The target is proline iminopeptidase, an enzyme that removes N-terminal proline from peptides. The chain used here may represent only part of the protein.

Target sequence: MYEIKQPFHSGYLQVSEIHQIYWEESGNPDGVPVIFLHGGPGAGASPECRGFFNPDVFRIVIIDQRGCGRSHPYACAEDNTTWDLVADIEKVREMLGIGKWLVFGGSWGSTLSLAYAQTHPERVKGLVLRGIFCAGRLKRRG

Starting design, a 64-residue minibinder: MTPKEYLFLFKGVEEAYFIEFDENKRWNIFAFNKDGSDVTEEPVLSTKDIEDVKEFLRERGILP

The predicted pose of the binder on its target:
């Protein structure tokens, strides 16, 4: 894992009347933008997620999805569909002035990553999707 | 930057797929393995149909 550095920007974005999502940027502000989409459910992203990415090369964007982690309200299922989350990702991209980015799907985030890329293929340089980890090793899931 | 070049800039990724949508509106899947045995210059799947991509990923446990 790469060294875990503190975010250089972070904050909250109001994405609907009731939902506010946490976002952060770390690594190189002039680097290749990549968004990390955390897996399920509830906990949000951890600082260790920054360690996938070379911080000298990447502009690392992490969000806590609706109802997860640092986002408010916590554990709220209202207005929390896959398509709501896809729209949130676009709001974050626009706020940060990013034209096109890599999308990295952690664990349970692969479904959201693909839904996003299918909806906005011209905003995605590529997807990096990794397998689900179970019981100390990777397991295929149906 | 190529899919392979991006993949070498990540750490802690044991098995992964790089997926891109190209100028011909094709989904291209490249395989990555930490030991380098499955990293290819050519896609392991190229298709215009996202449902083929989803099926590929389900068979490999990447999608539920």
């Amino acid at each position: 894992m790469y060294e875990i550095k503190q975010p250089f920007h972070s904050g909250y974005l109001q994405v609907s009347e009731i939902h506010q999502i946490y976002w952060e940027e770390s690594g190189n502000p002039d680097g290749v933008p990549v968004i990390f989409l955390h897996g399920g459910p509830g906990a949000g992203a951890s600082p260790e997620c920054r360690g996938f990415f070379n911080p000298d090369v990447f502009r690392i964007v992490i969000i806590d999805q609706r109802g997860c982690g640092r986002s408010h309200p916590y554990a709220c299922a209202e207005d929390n569909t896959t398509w709501d989350l896809v729209a949130d990702i676009e709001k974050v991209r626009e706020m940060l002035g990013i034209g096109k980015w890599l999308v990295f799907g952690g664990s349970w985030g692969s479904t959201l990553s693909l839904a996003y890329a299918q909806t906005h293929p011209e905003r995605v340089k590529g997807l990096v999707l990794r397998g689900i980890f179970c019981a100390g090793r990777l397991k295929r899931r149906g | 930057m190529t899919p392979k070049e991006y993949l070498f800039l990540f750490k802690g990724v044991e098995e992964a797929y790089f997926i891109e949508f190209d100028e011909n509106k094709r989904w291209n899947i490249f395989a990555f393995n930490k030991d380098g045995s499955d990293v290819t210059e050519e896609p392991v799947l190229s298709t215009k149909d996202i449902e083929d991509v989803k099926e590929f990923l389900r068979e490999r446990g990447i999608l539920p």

The site centres on a hydrophobic patch formed by the target's Phe53, Phe58, Leu102, Phe104 and Val128. The target also offers backbone hydrogen bonds at Phe52 and Asn54 and along the strand carrying Leu127 and Leu129, and a helical surface from Ser110 to Pro121.

All structures and effects on binding below are a prediction model's guesses, presumably reasonable but not measured. Each variant makes substitutions in the binder and is compared with the running best, initially the starting design. Residues belong to the binder unless marked as the target's.

## Variant 1

Leu9→Val/Trp27→His leaves predicted affinity about the same and is not kept. In the first helix, valine preserves leucine's packing against target Val57 and Phe58 but loses a backbone hydrogen bond to target Tyr2. In the second strand, histidine gives up tryptophan's contacts with target Ala117 and Gln118. These losses apparently cost little.

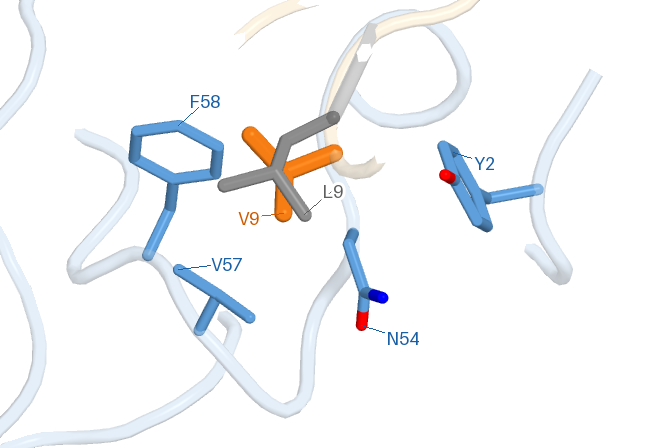
Leu9→Val near target Tyr2, Asn54, Val57 and Phe58, with the old side chain gray, the new one orange and target residues blue. Throughout, dashed lines are the polar contacts of just the one model drawn; the discussion ignores those that don't recur across predictions.

## Variant 2

Tyr6→Arg/Ala16→Val underperforms in silico. Tyr6, in the first helix, rests against target Phe58 and Leu102, whereas arginine finds no lasting partner. Nearby Leu9 also loses its backbone bond with target Asn54. Loop position 16 touches target Arg130 either way, so the likelier cause is the charge placed beside a hydrophobic patch.

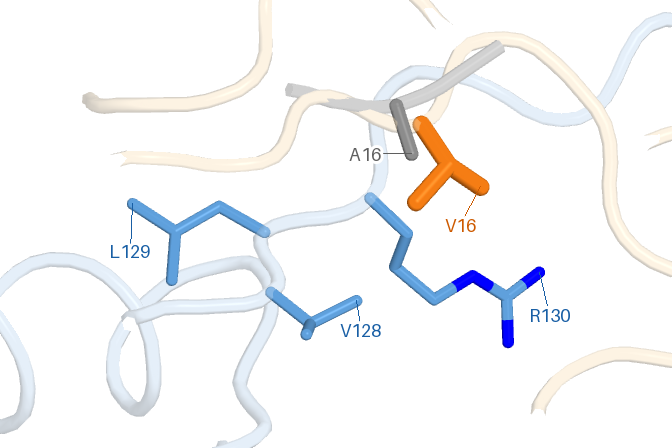
Ala16→Val beside target Val128, Leu129 and Arg130.

## Variant 3

With Leu9→Gln/Ile19→Val, predicted affinity is much higher, and this becomes the running best. Glutamine is long enough to retain the packing against target Val57 and Phe58, and its polar amide can account for a new hydrogen bond to target Asn54. In the first strand, the smaller Val19 lets go of target Leu129 but keeps its packing and backbone pairing with target Leu127. Phe18 and Phe32 gain contacts with the same target strand. Either substitution, or both, could drive the gain.

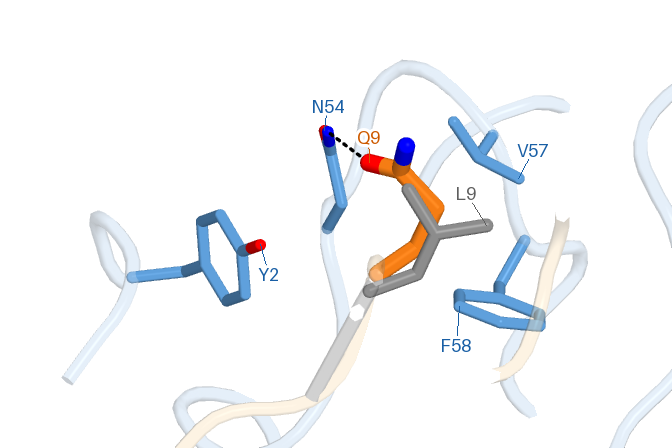
Leu9→Gln among target Tyr2, Asn54, Val57 and Phe58.

## Variant 4

The modelled interface deteriorates with Tyr6→Met/Gln9→Ser/Trp27→Leu. Methionine misses target Val32, which Tyr6 reaches in the running best. The short serine lacks glutamine's extra hydrogen bond to target Asn54, and Leu27 loses target Ala117 and Gln118. Since variant 1 tolerates that last loss, positions 6 and 9 are the stronger suspects.

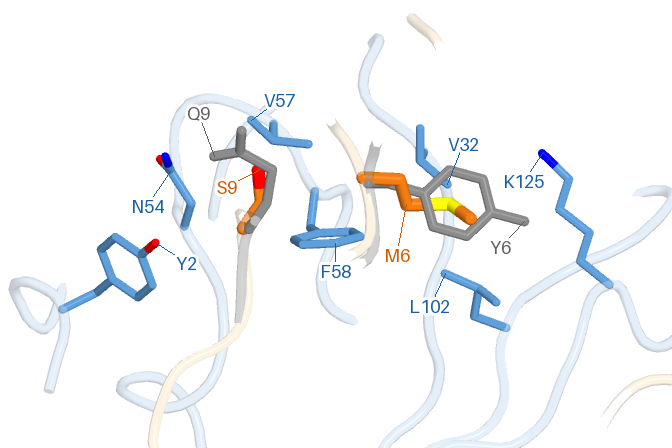
Gln9→Ser and Tyr6→Met with target residues including Val32, Asn54, Phe58 and Leu102.

## Variant 5

Phe18→Met/Ile62→Asp is predicted to destabilize the complex. In the first strand, Met18 keeps target Gly126 and Val128 but loses target Leu127. In the C-terminal loop, aspartate trades isoleucine's packing against target Leu129 and Arg130 for a contact with target Gly131. A short, charged side chain is plausibly a poor cover for leucine, though both changes may contribute.

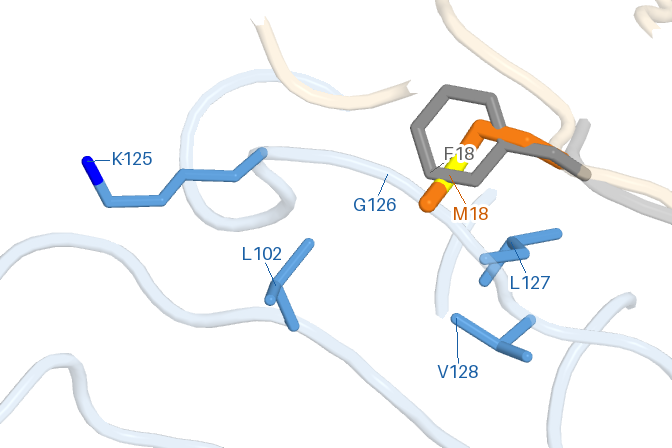
Phe18→Met near target Leu102 and Lys125 through Val128.

## Variant 6

Glu15→His/Ile62→Val performs much like the running best in silico, which stays in place. Loop position 15 makes no stable contact before or after. Val62 preserves the packing against target Leu129 and Arg130 and adds a backbone hydrogen bond to target Ser110, suggesting that a smaller branched hydrophobe is enough here.

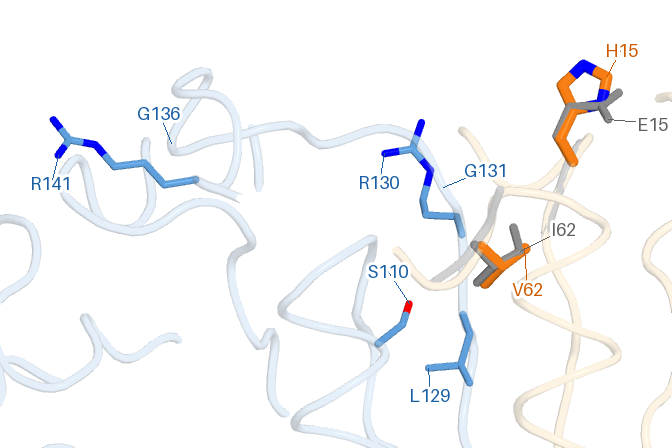
Ile62→Val and Glu15→His with target residues including Ser110, Leu129, Arg130 and Gly131.

## Variant 7

Predicted affinity is far lower for Glu15→Tyr/Val19→Arg. Valine's packing and backbone bond with target Leu127 disappear, and arginine only grazes the surrounding surface. Tyr15 brushes target Val128 and Leu129, where glutamate had no steady partner, and Trp27 shifts along the target helix. The long, charged arginine probably disrupts the strand pairing, although its effect is not isolated.

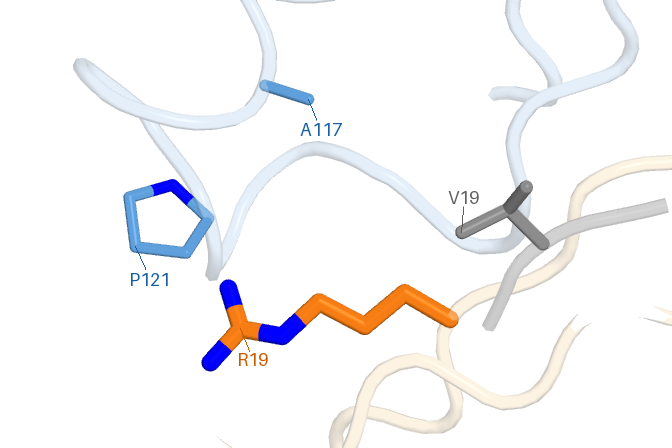
Val19→Arg near target Ala117 and Pro121, with the old binder overlaid on the new pose.

## Variant 8

Tyr6→Leu/Glu59→Ala makes little difference to predicted affinity and is set aside. Leucine reaches target Val32, Phe58 and Leu102 just as tyrosine does, so hydrophobic coverage seems to matter more than an aromatic ring. Position 59, in the second helix, has no regular target contact in either form.

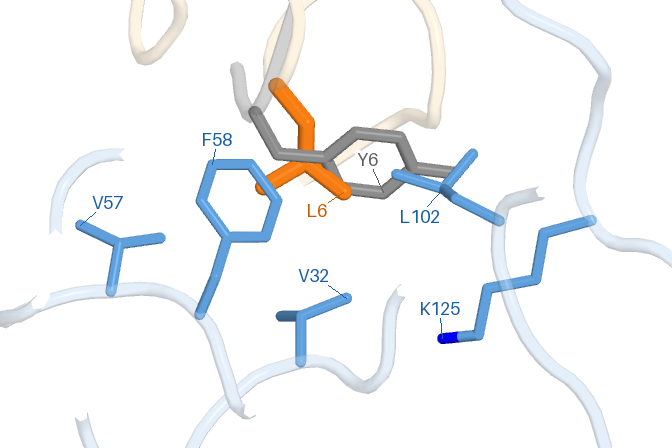
Tyr6→Leu with target residues including Val32, Phe58 and Leu102.

## Variant 9

Phe10→His/Lys11→Tyr/Val19→Ile underperforms by a wide margin in silico. The loop after the first helix rearranges. Position 10 leaves target Phe53, Phe104 and Val128, and Tyr11 takes its place, abandoning lysine's backbone bond with target Phe52. Gln9 loses both hydrogen bonds to target Asn54. Ile19 regains target Leu129, but it also reverses part of variant 3, so the displaced loop may not be the whole explanation.

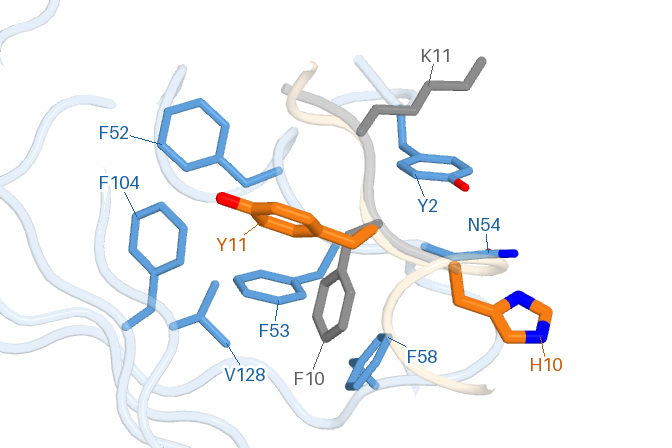
Phe10→His and Lys11→Tyr near target Phe52, Phe53, Phe58 and Phe104, with the old binder overlaid on the new pose.

## Variant 10

Lys11→Gly/Phe18→Met lowers predicted affinity. Glycine keeps the backbone bond with target Phe52 but has no side chain to lay against target Met1 and Tyr2, and it may loosen the loop. Met18 only skims the target strand on which phenylalanine rested. Either change could be responsible.

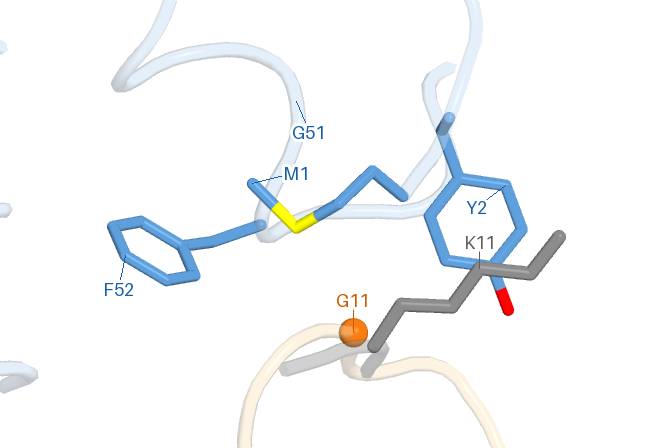
Lys11→Gly beside target Met1, Tyr2, Gly51 and Phe52.

## Variant 11

The modelled interface holds level with Lys11→Asn/Glu15→Asn/Phe18→Leu, and the running best is unchanged. Asn11 retains lysine's contacts with target Met1, Tyr2 and Phe52, while Asn15 adds a backbone bond with target Gly131. Leu18 makes only glancing contact with the target strand, so reduced packing at position 18 does not by itself explain the two Met18 results.

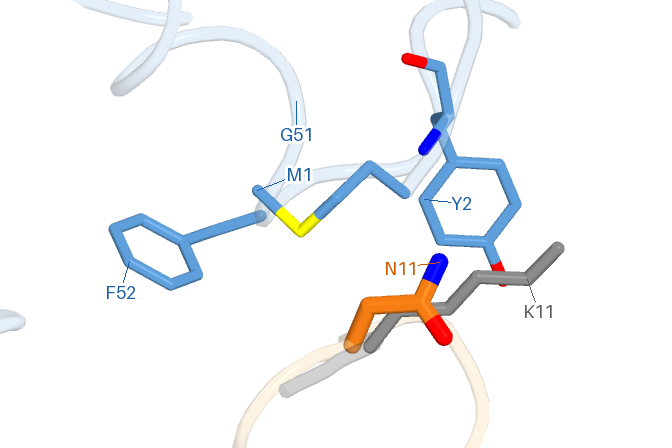
Lys11→Asn beside target Met1, Tyr2, Gly51 and Phe52.

## Variant 12

Phe10→Met/Pro64→Gln outperforms in silico and becomes the running best. Methionine meets the same target residues as phenylalanine: Phe53, Phe58, Phe104 and Val128. At the C-terminus, glutamine has less contact with target Trp108 than proline had. A flexible hydrophobe may fit the aromatic cluster more comfortably, but the contacts alone do not explain the gain.

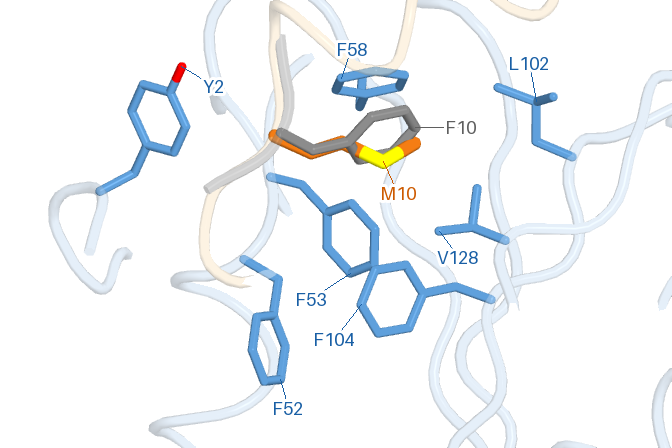
Phe10→Met among target residues including Phe53, Phe58, Phe104 and Val128.

## Variant 13

For Ala16→Lys/Val19→Ala, predicted affinity is lower. Position 16 still touches target Arg130, and position 19 keeps its packing and backbone bond with target Leu127, though Val13 loses target Phe104. The cause is unclear; alanine's smaller surface and weaker preference for strands are possibilities.

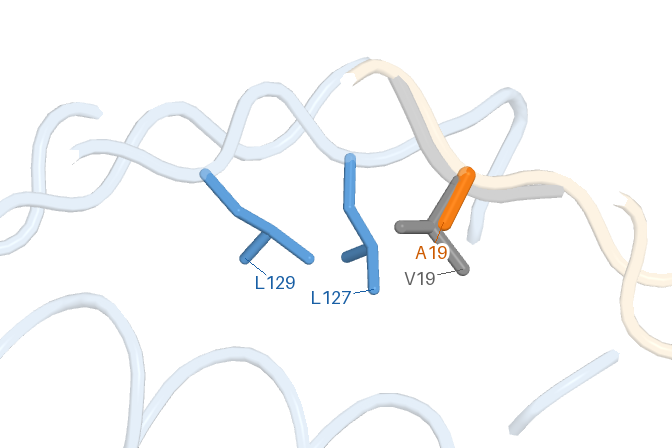
Val19→Ala next to target Leu127 and Leu129.

## Variant 14

Glu20→Lys/Leu63→Phe is predicted to destabilize the complex. Strand position 20 hardly reaches target Lys125 with either charge. In the C-terminal loop, Phe63 keeps target Thr111 and Leu114 but loses target Ser110. Tyr6, Gln9 and Phe18 also shed contacts, which suggests that the bulky ring may shift the binder.

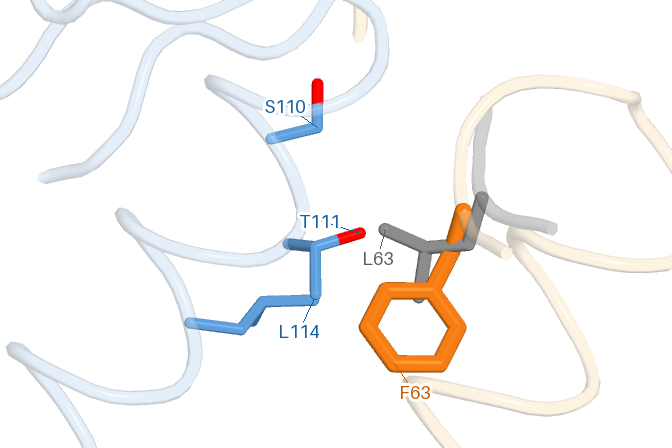
Leu63→Phe against target Ser110, Thr111 and Leu114.

## Variant 15

With Phe21→Arg/Leu57→Tyr, the modelled interface deteriorates sharply. Strand position 21 still meets target Pro121. In the second helix, Tyr57 presses on target Leu129, which leucine only brushed, and Tyr17 loses its backbone bond with that same residue. Added bulk or charge may be prying the paired strands apart.

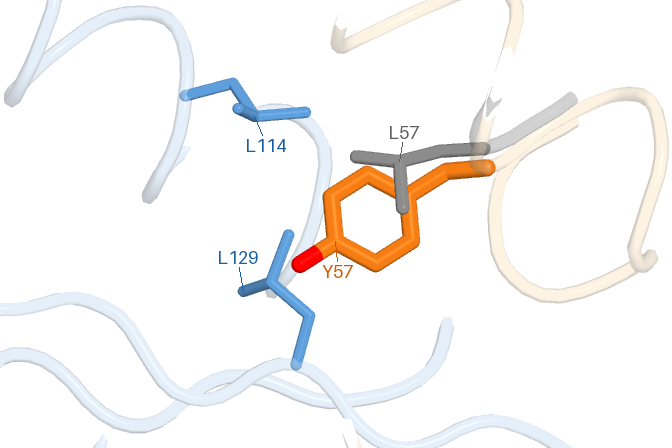
Leu57→Tyr near target Leu114 and Leu129.

## Variant 16

Val13→Leu/Glu15→Asp/Glu55→Lys is predicted to stabilize the complex, and all three substitutions enter the running best. In the loop, Leu13 only skims target Phe104 and Val128, whereas valine packed against the former. Positions 15 and 55 remain without stable contacts. Lys11 gains packing against target Phe52, and Ile50 replaces Leu63 against target Leu114. These small shifts give no clear reason for the improvement.

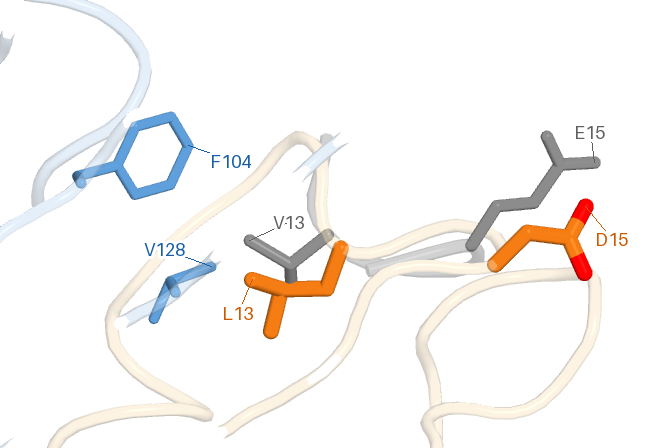
Val13→Leu and Glu15→Asp with target Phe104 and Val128.

## Variant 17

Glu20→Ile/Leu63→Ile is about neutral in silico and is not adopted. Position 20 remains at the fringe of target Lys125. Ile63 touches target Ser110 and Thr111 as leucine does, in keeping with their similar size and chemistry, and Gln64 gains a backbone hydrogen bond to target Thr111.

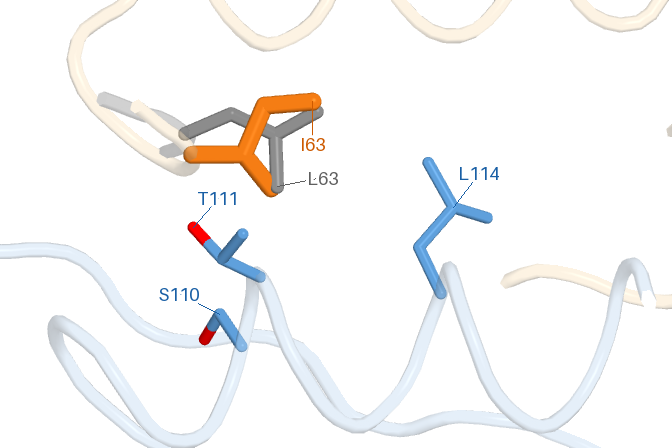
Leu63→Ile beside target Ser110, Thr111 and Leu114.

## Variant 18

Predicted affinity scarcely moves with Ile50→Val/Leu63→Ile, so the running best stands. In the second helix, the shorter Val50 keeps target Gln118 but loses target Leu114. Ile63 preserves leucine's contacts, and Gln64 again bonds to target Thr111. A little trimming seems tolerable here.

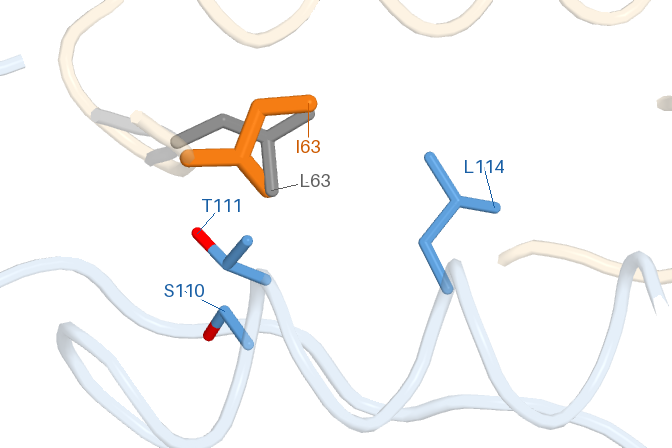
Leu63→Ile with target Ser110, Thr111 and Leu114.

## Variant 19

Gly12→Asn/Leu63→Ile roughly ties the running best in silico and is not kept. In the loop, Asn12 retains glycine's backbone bond to target Arg130, adds another hydrogen bond to it, and packs against target Phe52 and Arg130. Ile63 behaves as before. The new contacts may be offset by the cost of stripping water from an amide.

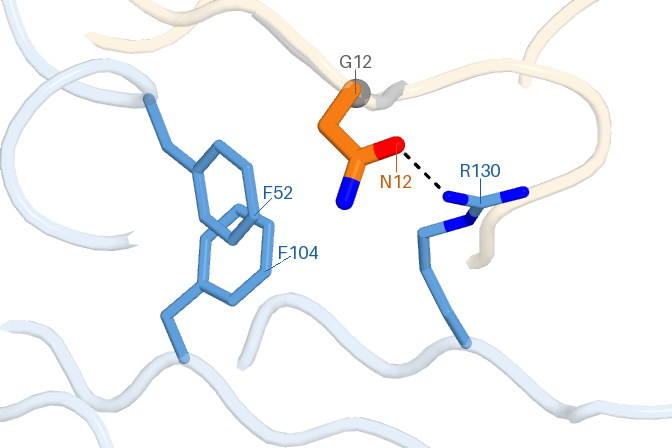
Gly12→Asn near target Phe52, Phe104 and Arg130.

## The final design

The overall best is variant 16, which carries Leu9→Gln/Phe10→Met/Val13→Leu/Glu15→Asp/Ile19→Val/Glu55→Lys/Pro64→Gln. It far outperforms the starting design in silico, and its interface is predicted with confidence.

Final sequence: MTPKEYLFQMKGLEDAYFVEFDENKRWNIFAFNKDGSDVTEEPVLSTKDIEDVKKFLRERGILQ

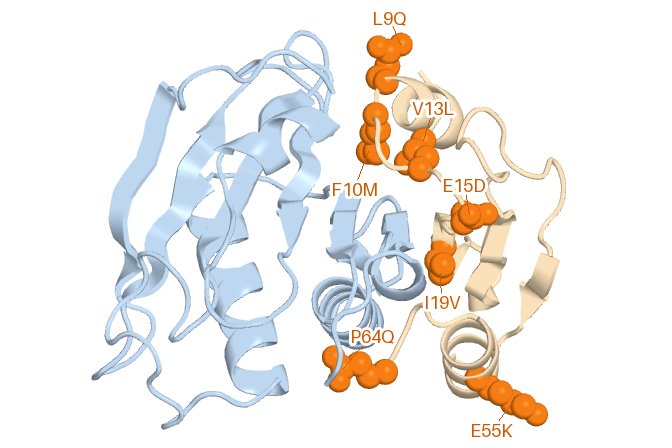
The final complex, with the target pale blue, the binder pale orange and side chains that differ from the start as orange spheres.

## What this target wants

The predictions favor a binder that covers the hydrophobic patch and pairs with the target's strand. Because substitutions come in groups, the preferences at single positions are inferences.

At the patch, they favor tyrosine or leucine at position 6, reaching target Val32, Phe58 and Leu102, and a hydrophobe such as methionine at position 10. Gln9 combines packing with hydrogen bonds to target Asn54, and lysine or asparagine at position 11 covers the target's N-terminus. Along the strand, Tyr17 and a compact, branched Val19 supply backbone bonds to target Leu129 and Leu127, with phenylalanine or leucine between them and Phe21 against target Pro121. Branched aliphatic side chains suit positions 50, 62 and 63.

The predictions disfavor variants with charge at positions 6, 19, 21 or 62, aromatic bulk at 11, 57 or 63, very small side chains at 9, 11 or 19, histidine at 10, or methionine at 18. Above all, they favor intact backbone pairing: each of the largest predicted losses comes with a broken backbone hydrogen bond to the target's strand or to its Phe52 and Asn54.